# Interface changes in a nanobody designed against an antitoxin

The target is a toxin-antitoxin system antitoxin component family protein from Ectothiorhodospiraceae.

Target sequence: MKMESQSELGAELAYYLGDLESRELVALQWGDWAALHRLTEQGVAARHAARMRSRVSASVFDRCVMPRTTLQSKAPSARLSTLQSERAVRVAHIYALATRAFGDRDRGSAWLQRANAALDGNAPSDLLTNEAGARCIEQLLGRLEHGVAA

Starting nanobody, numbered sequentially rather than by an antibody scheme: QVQLVESGGGLVQAGDSLRLACAASGITSDDYWMGWFRQAPGKEREYIARIALSNGRAYYADSVKGRYTISRDNAKNTAYLQMNSLKPEDTANYYCAAIDLYRLPLSESDFEYWGQGTQVTVSS

Backbone model:
Amino acid sequence: MKMESQSELGAELAYYLGDLESRELVALQWGDWAALHRLTEQGVAARHAARMRSRVSASVFDRCVMPRTTLQSKAPSARLSTLQSERAVRVAHIYALATRAFGDRDRGSAWLQRANAALDGNAPSDLLTNEAGARCIEQLLGRLEHGVAA
Amino acid sequence: QVQLVESGGGLVQAGDSLRLACAASGITSDDYWMGWFRQAPGKEREYIARIALSNGRAYYADSVKGRYTISRDNAKNTAYLQMNSLKPEDTANYYCAAIDLYRLPLSESDFEYWGQGTQVTVSS
């Protein structure tokens, strides 16, 4: 089973997305799809997005989730749109996966920002502007964790 | 001028344990994956495990989970492979390898540096 790996992922998601209700934290930790769906429909609070922006690269957040000026115009309790919330969760998920794969946040973040030959010289973070790019990065991180082919 | 030297191989009985070491020299940072591979006679080289020297994050091939443990001594730039409950089918030449931490070790050909190998023979 993936219990330890899933627990690590949940803790990192909470680190990036902030103090959520206990049920939301458990949902993030264990991949409860119904609760995650409700979170993005309800909307991530702007204070959690601001926390995330301070914890990922600001340029990645601004390109992939929402512009800085848009975030700054919101009261902390204001809810992001469904689309902005999905983007925030997506970026947080990739950062959490990278932290898990490399064993610490600094090395995970560094890998996400370095040019990579497997991506035609792009940094992984350059691909986080859409779902297809995020899935590509997820697949690379999964390969990093699961083995070395002959 | 990175060099990897394996040690600790030898002849043991089935059920025994053995610890291999791989000492790295010529490196200037601990941002490396260090890994172990083995090659039984007439077979392709097989991935076993790898560890990040910097923080000890480790991964294992399914074939050795539960029996082998990889560890490191960061101060000595050395990776260790503890092999328990050895079986005759573990008989192989065991190789240490290394790659820059931020490269993708997706296949054995991605590893940049290799040791000469150390033989492990498990008799029944």
């Amino acid at each position: 089973m993936k219990m330890e790996s899933q627990s690590e992922l949940g803790a990192e998601l909470a680190y990036y997305l902030g103090d959520l209700e206990s049920r939301e934290l458990v949902a993030l930790q264990w991949g409860d799809w119904a609760a995650l769906h409700r979170l993005t429909e309800q909307g991530v609070a702007a204070r959690h997005a601001a926390r995330m922006r301070s914890r990922v690269s600001a340029s990645v957040f601004d390109r992939c989730v929402m512009p800085r000026t848009t975030l700054q115009s919101k009261a902390p309790s204001a809810r992001l749109s469904t689309l902005q919330s999905e983007r925030a969760v997506r970026v947080a998920h990739i950062y959490a996966l990278a932290t898990r794969a490399f064993g610490d946040r600094d090395r995970g973040s560094a890998w996400l920002q370095r040019a990579n030959a497997a991506l035609d010289g792009n940094a992984p973070s350059d691909l986080l502007t859409n779902e297809a790019g995020a899935r590509c990065i997820e697949q690379l991180l999964g390969r990093l964790e699961h083995g070395v082919a002959a | 001028q990175v060099q990897l030297v394996e040690s600790g191989g030898g002849l043991v009985q089935a059920g025994d344990s053995l610890r291999l070491a791989c000492a790295a020299s010529g490196i200037t940072s601990d941002d490396y994956w260090m890994g172990w591979f083995r090659q039984a006679p007439g077979k392709e080289r097989e991935y076993i495990a790898r560890i990040a020297l910097s923080n000890g994050r480790a991964y294992y091939a399914d074939s050795v989970k539960g029996r082998y443990t990889i560890s490191r001594d960061n101060a000595k730039n050395t990776a260790y492979l503890q092999m328990n409950s050895l079986k005759p089918e573990d008989t192989a030449n065991y190789y240490c390898a290394a790659i820059d931490l931020y490269r993708l070790p997706l296949s054995e050909s991605d590893f940049e540096y290799w040791g000469q190998g150390t033989q492990v023979t498990v008799s029944s």

All structures and binding effects here were computed, not measured, and may be mistaken.

1. With Ser54Lys and Pro105Phe on the binder, predicted affinity fell sharply relative to the starting design. Ser54 in CDR2 had hydrogen-bonded to target Arg107, and Pro105 in CDR3 had rested against target Leu144. The variant could not be placed reliably on the target, so its contacts were unknown and neither change could be singled out. The starting design was kept.

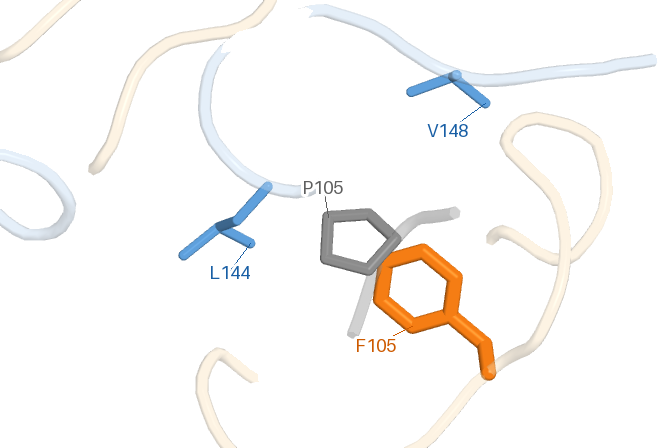
Pro105Phe beside target Leu144 and Val148, overlaid on the earlier pose, with the old side chain gray, the new one orange and target residues blue. The close-ups each come from a single predicted structure, whose polar contacts are dashed; the text goes by what most predictions agree on, which may be fewer bonds.

2. Predicted affinity following Tyr32Trp, Leu106Phe and Phe111Ile turned out much lower. Tyr32 in CDR1 had made no consistent contact. In CDR3, Leu106 had lain against target Arg143 and shared a backbone hydrogen bond with target Ala149, while Phe111 had met target Val148. No dependable pose emerged, but reshaping these hydrophobic side chains may have spoiled the fit to the target's C-terminal tail.

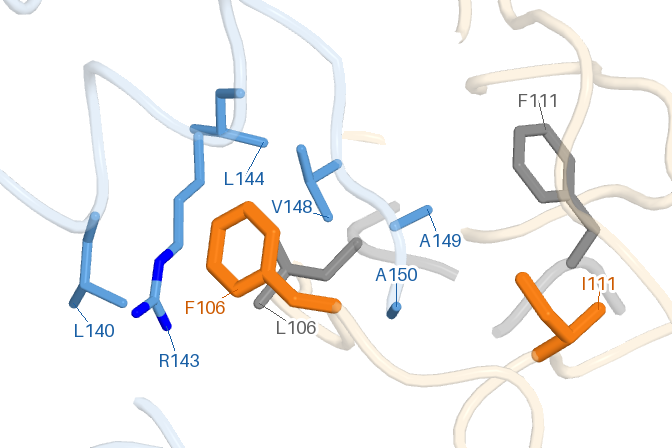
Leu106Phe and Phe111Ile with target Arg143, Leu144, Val148 and Ala149.

3. Put simply, Ser54Lys, Asn55Met and Pro105Phe made the modelled binder stick far less tightly. Asn55 in CDR2 had hydrogen-bonded to the target's Asp104 and Phe102 backbone, bonds that a methionine side chain cannot reproduce. The new placement was uncertain, however, and the other two changes had already fared badly together, so this said little about methionine itself.

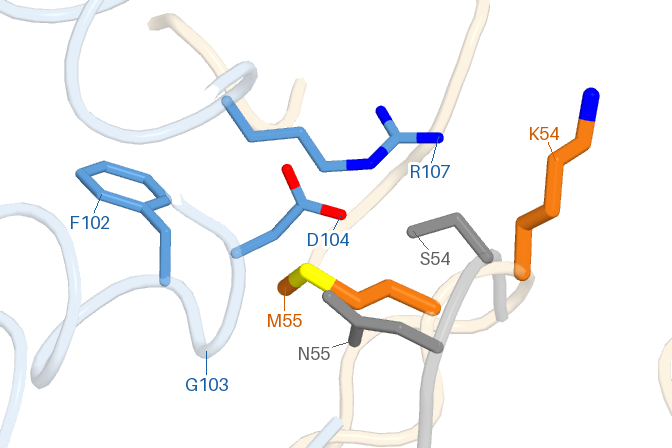
Asn55Met and Ser54Lys with target Phe102, Gly103, Asp104 and Arg107.

4. Leu101Trp with Leu106Met amounted to a large downgrade in predicted binding. Leu101 in CDR3 had fitted against target Phe102 and Arg107, and Leu106 against target Arg143. Tryptophan may have been too bulky for the first site, or methionine too flexible for the second, though there was no trustworthy complex to check.

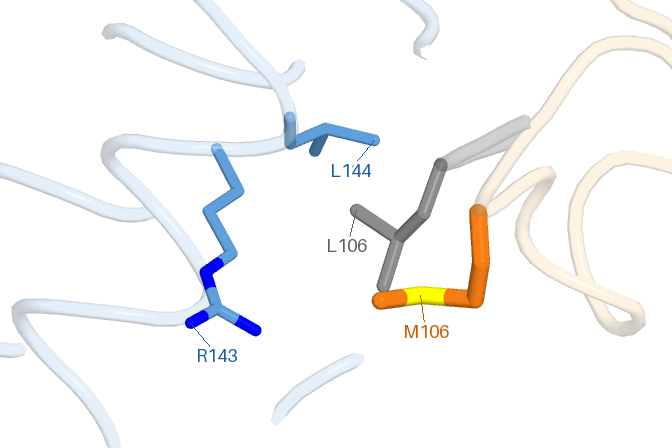
Leu106Met overlaid on the earlier pose, beside target Arg143 and Leu144.

5. Arg57Gln, Leu101Trp and Glu108Asn were expected to weaken binding greatly. Arg57 in CDR2 had formed a salt bridge with the target's Glu8, hydrogen-bonded to its Arg100 backbone and lain across its Phe102 and Gly103. Glu108 in CDR3 had held target Ala149 through backbone atoms. The pose was unresolved, but neutral glutamine cannot keep a salt bridge, and tryptophan may again have crowded its site.

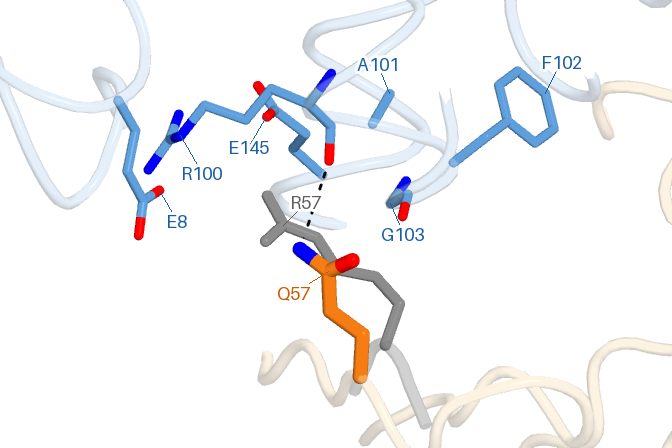
Arg57Gln with target Glu8, Arg100, Phe102 and Gly103.

6. The computed result for Asp100Trp, Leu101Tyr and Leu104Trp was much weaker binding. Within CDR3, Asp100 had only grazed target Arg114, Leu101 had met target Phe102 and Arg107, and Leu104 had nestled against target Trp111 and Leu140. No clear binding mode remained. Three added aromatics were plausibly more than this stretch of loop could accommodate.

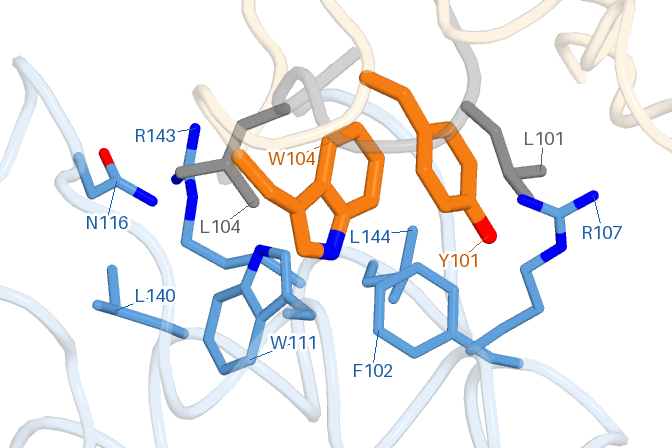
Leu104Trp and Leu101Tyr with target Phe102, Arg107, Trp111 and Leu140.

7. With Arg50Phe, Arg57Tyr and Ser107Leu, predicted affinity dropped far below that of the best design so far. Arg50 in CDR2 had leaned on target Leu144 and hydrogen-bonded to its backbone, whereas Ser107 in CDR3 had merely brushed the target's tail. The variant had no reliable orientation. Losing both arginines, including the partner of target Glu8, probably removed polar anchors that aromatic rings could not replace.

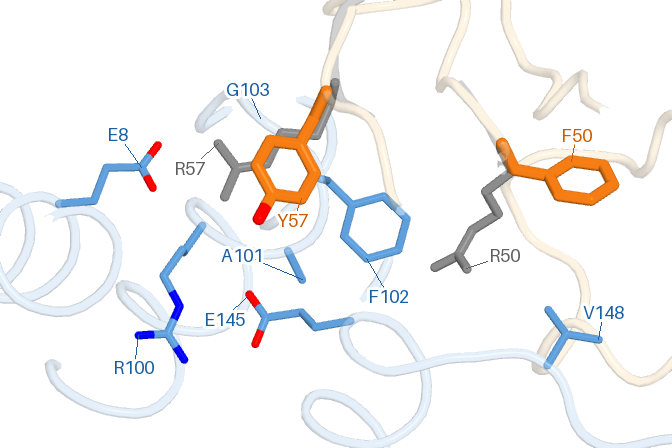
Arg57Tyr and Arg50Phe overlaid on the earlier pose, with target Glu8, Arg100, Phe102 and Glu145.

8. Modelled affinity after Arg57Ser, Asp100Trp and Pro105Phe came out much lower. Serine has neither the reach nor the charge with which Arg57 had engaged target Glu8, and the other changes added bulk near target Arg114 and Leu144. The new contacts could not be established. Three different replacements of Arg57 had now accompanied large losses, suggesting that it mattered, although none was made alone.

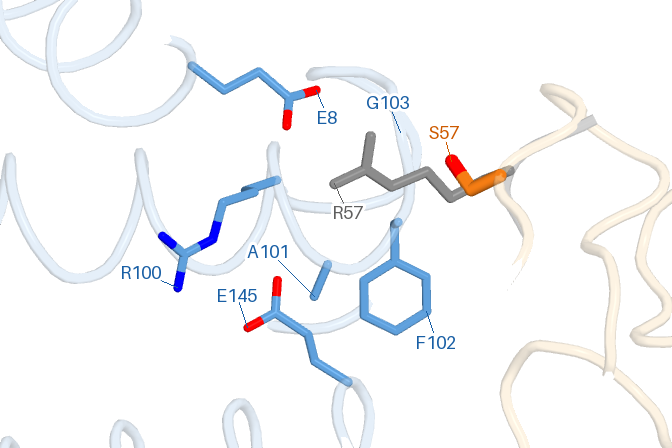
Arg57Ser overlaid on the earlier pose, with target Glu8, Arg100, Phe102 and Gly103.

9. In short, Ser29Asp, Trp33Tyr and Glu108Ala made the binder hold less tightly in the prediction. In CDR1, Ser29 had lacked a stable partner, while Trp33 had sat against target Phe102. A smaller ring might cover that phenylalanine less well, whereas alanine could in principle keep the backbone bond to target Ala149. The pose was too uncertain to confirm either idea.

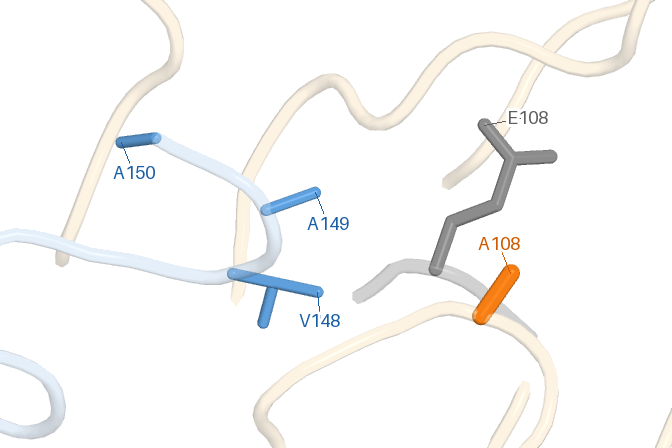
Glu108Ala with target Val148, Ala149 and Ala150.

10. Asp31Ser, Leu106Pro and Phe111Met were a major downgrade to computed binding, leaving the starting design still ahead. Serine could not keep the salt bridge from Asp31 in CDR1 to target Arg107, and methionine removed the ring that had met target Val148. Proline restricts the backbone and lacks an amide hydrogen, so it may have disrupted the pairing with target Ala149. No convincing complex was obtained.

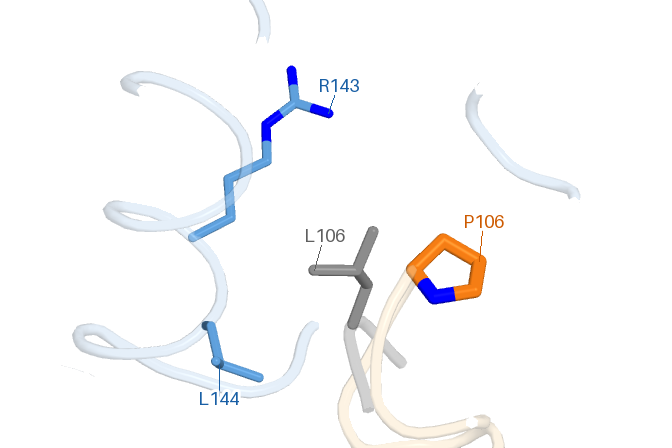
Leu106Pro overlaid on the earlier pose, beside target Arg143 and Leu144.

11. Pro105Phe and Glu108Ser were expected to improve binding greatly, and this variant became the best design so far. Where proline had touched only target Leu144, Phe105 also reached target Val148, and Ser108 preserved the backbone bond to target Ala149. Nearby, binder Asp100 gained a salt bridge to target Arg114, and binder Leu104 settled against target Asn116, adding a backbone hydrogen bond. Phenylalanine may have buried more hydrophobic surface while freeing the loop to adjust. It had also appeared in three poor variants, however, so any benefit depended on its companions. Both changes were carried forward.

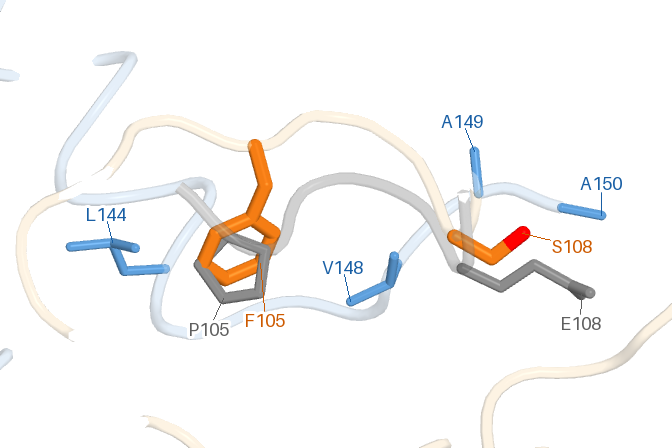
Pro105Phe and Glu108Ser with target Leu144, Val148, Ala149 and Ala150.

12. For Asp31His, Tyr59Met and Tyr102Phe, computed binding was much weaker than for variant 11. Asp31 had paired with target Arg107. Tyr59 in CDR2 had hydrogen-bonded to the target's Ala101 backbone and rested on its Glu145, and Tyr102 in CDR3 had sat among target Arg107, Ala110, Trp111 and Arg114. Without a settled pose, the likeliest explanation was chemical: the variant gave up a negative charge and two hydroxyl groups at once.

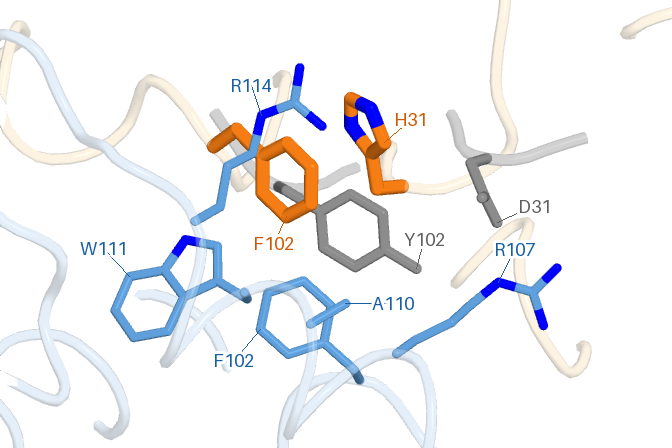
Tyr102Phe and Asp31His with target Arg107, Ala110, Trp111 and Arg114.

13. With Ser108Ala and Phe111Val, predicted affinity decreased steeply relative to the best design so far. Ser108 had bonded to target Ala149 through its backbone, and Phe111 had contacted target Val148. The variant's position was poorly defined. Valine joined isoleucine and methionine as nonaromatic replacements of Phe111 in losing variants, hinting that a ring there supported CDR3, though the alanine could also have contributed.

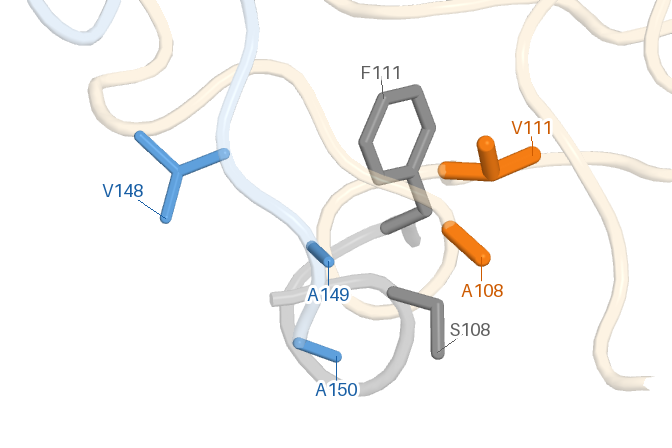
Ser108Ala and Phe111Val with target Val148, Ala149 and Ala150.

14. Affinity following Tyr59Asn, Phe105Arg and Ser108Arg was predicted to be far lower. Asparagine was probably too short to reach target Ala101 as Tyr59 had. The arginines introduced charge where Phe105 had covered the target's hydrophobic Leu144 and Val148 and where Ser108 had met its Ala149. That seemed a poor match, although no secure pose was available to show it.

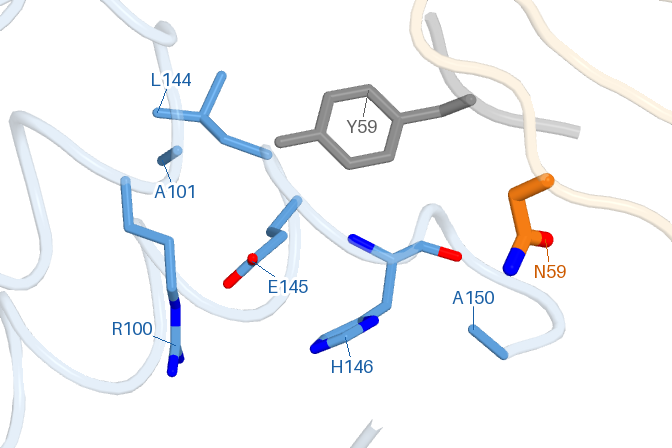
Tyr59Asn with target Arg100, Ala101, Leu144 and Glu145.

15. Put simply, Tyr102Phe and Phe105Pro loosened the binder's predicted grip. The binder's new Phe102 kept the tyrosine's contacts with target Arg107, Ala110, Trp111 and Arg114, while the restored proline touched target Leu144 but no longer Val148. Binder Asp100 lost its salt bridge to target Arg114. Binder Leu104 picked up target Leu144 but lost target Leu119 and the hydrogen bond to target Asn116. Since Ser108 was still present, this reversal of earlier gains suggested that Phe105 helped arrange the loop, though the missing hydroxyl could not be excluded as a cause.

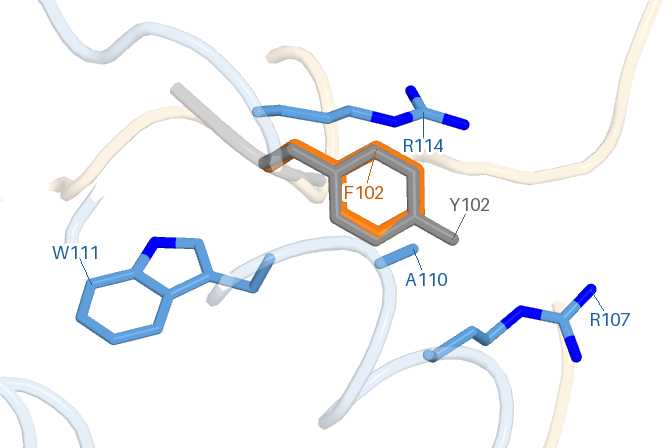
Tyr102Phe with target Arg107, Ala110, Trp111 and Arg114.

16. Ser54Tyr, Tyr59Asn and Tyr102Val added up to a severe downgrade in modelled binding. Tyr54 exchanged serine's hydrogen bond to target Arg107 for one to the target's Phe102 backbone, and lay against its Asp104 and Arg107. Asn59 bonded to the backbone of target Glu145 instead of Ala101. Val102 left the tyrosine's broad site and only skimmed target Arg114. The whole binder shifted, with its Trp33 gaining contact with target Leu144 and its Arg50 no longer packing there. The new contacts apparently could not compensate for losing the original two tyrosines.

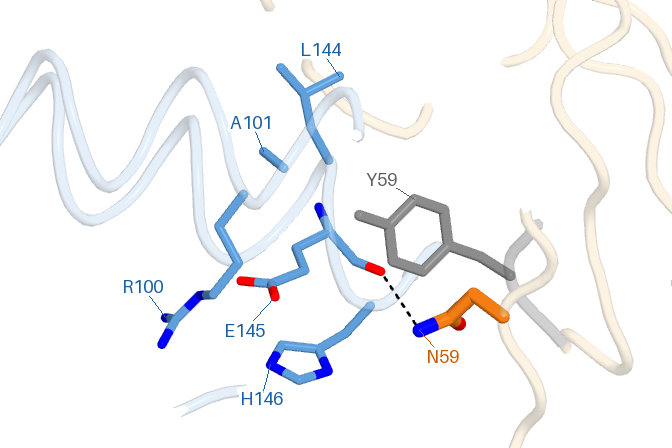
Tyr59Asn with target Ala101, Leu144, Glu145 and His146.

17. Ser54Lys, Asn55Met and Phe111Tyr were expected to improve binding, and this variant replaced variant 11 as the best design so far. Met55 traded asparagine's hydrogen bonds for packing against target Phe102, Asp104 and Arg107. Lys54 gave up serine's bond to target Arg107 and scarcely reached it, and Tyr111 made no lasting target contact. Target Val148 lost its contacts with binder residue 111 and framework Phe37 and Tyr47, and binder Leu104 lost its hydrogen bond to target Asn116. Meanwhile, Phe105 gained target Leu140 and Leu106 gained target Leu144. Better nonpolar packing may have outweighed the losses, but no single change could be credited. The same CDR2 pair had fared badly in variant 3, which had Glu108 and Phe111, so context evidently mattered.

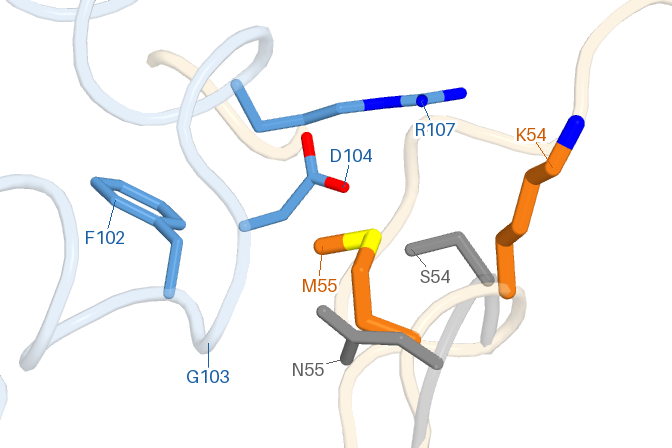
Asn55Met and Ser54Lys with target Phe102, Gly103, Asp104 and Arg107.

The best design overall was variant 17, which carried Ser54Lys, Asn55Met, Pro105Phe, Glu108Ser and Phe111Tyr. It was predicted to bind far better than the starting nanobody, and its interface was modelled with confidence.

Final sequence: QVQLVESGGGLVQAGDSLRLACAASGITSDDYWMGWFRQAPGKEREYIARIALKMGRAYYADSVKGRYTISRDNAKNTAYLQMNSLKPEDTANYYCAAIDLYRLFLSSSDYEYWGQGTQVTVSS

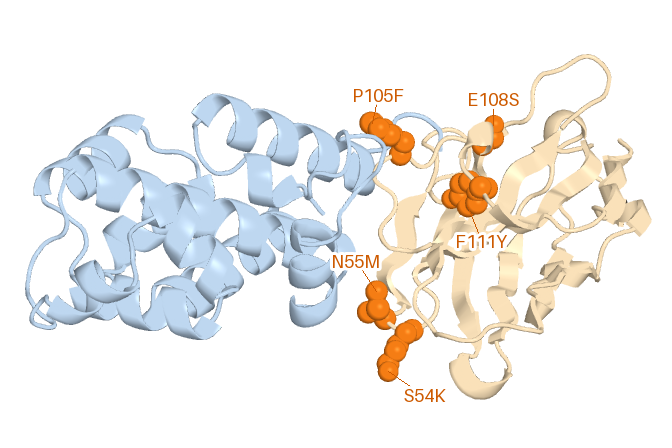
The final complex, with the target pale blue, the binder pale orange and side chains that differ from the start as orange spheres.

For this target, the predictions favor a hydrophobic CDR3 with carefully sized side chains. That means leucine at binder position 101 against target Phe102 and Arg107, an aromatic at 102 beside target Trp111, and leucine at 104 among target Trp111, Asn116, Leu119 and Leu140. Binder Phe105, which ended against target Ala118 and Leu140, and Leu106, on target Leu144, extend this surface, and the phenylalanine paid off only alongside Ser108. From the other loops, binder Trp33 and Met55 cover target Phe102.

Around that core, the predictions favor complementary charges: binder Asp31 with target Arg107, binder Asp100 with target Arg114, and binder Arg57 with target Glu8. They also favor long hydrogen-bond donors, the binder's Arg50 and Tyr59, that reach the target's backbone. Contact with target Val148 appeared dispensable. With the caution that every variant combined several changes, the predictions argue against removing those polar anchors, enlarging the CDR3 leucines into aromatics, or giving up the rings at binder positions 59, 102, 105 and 111.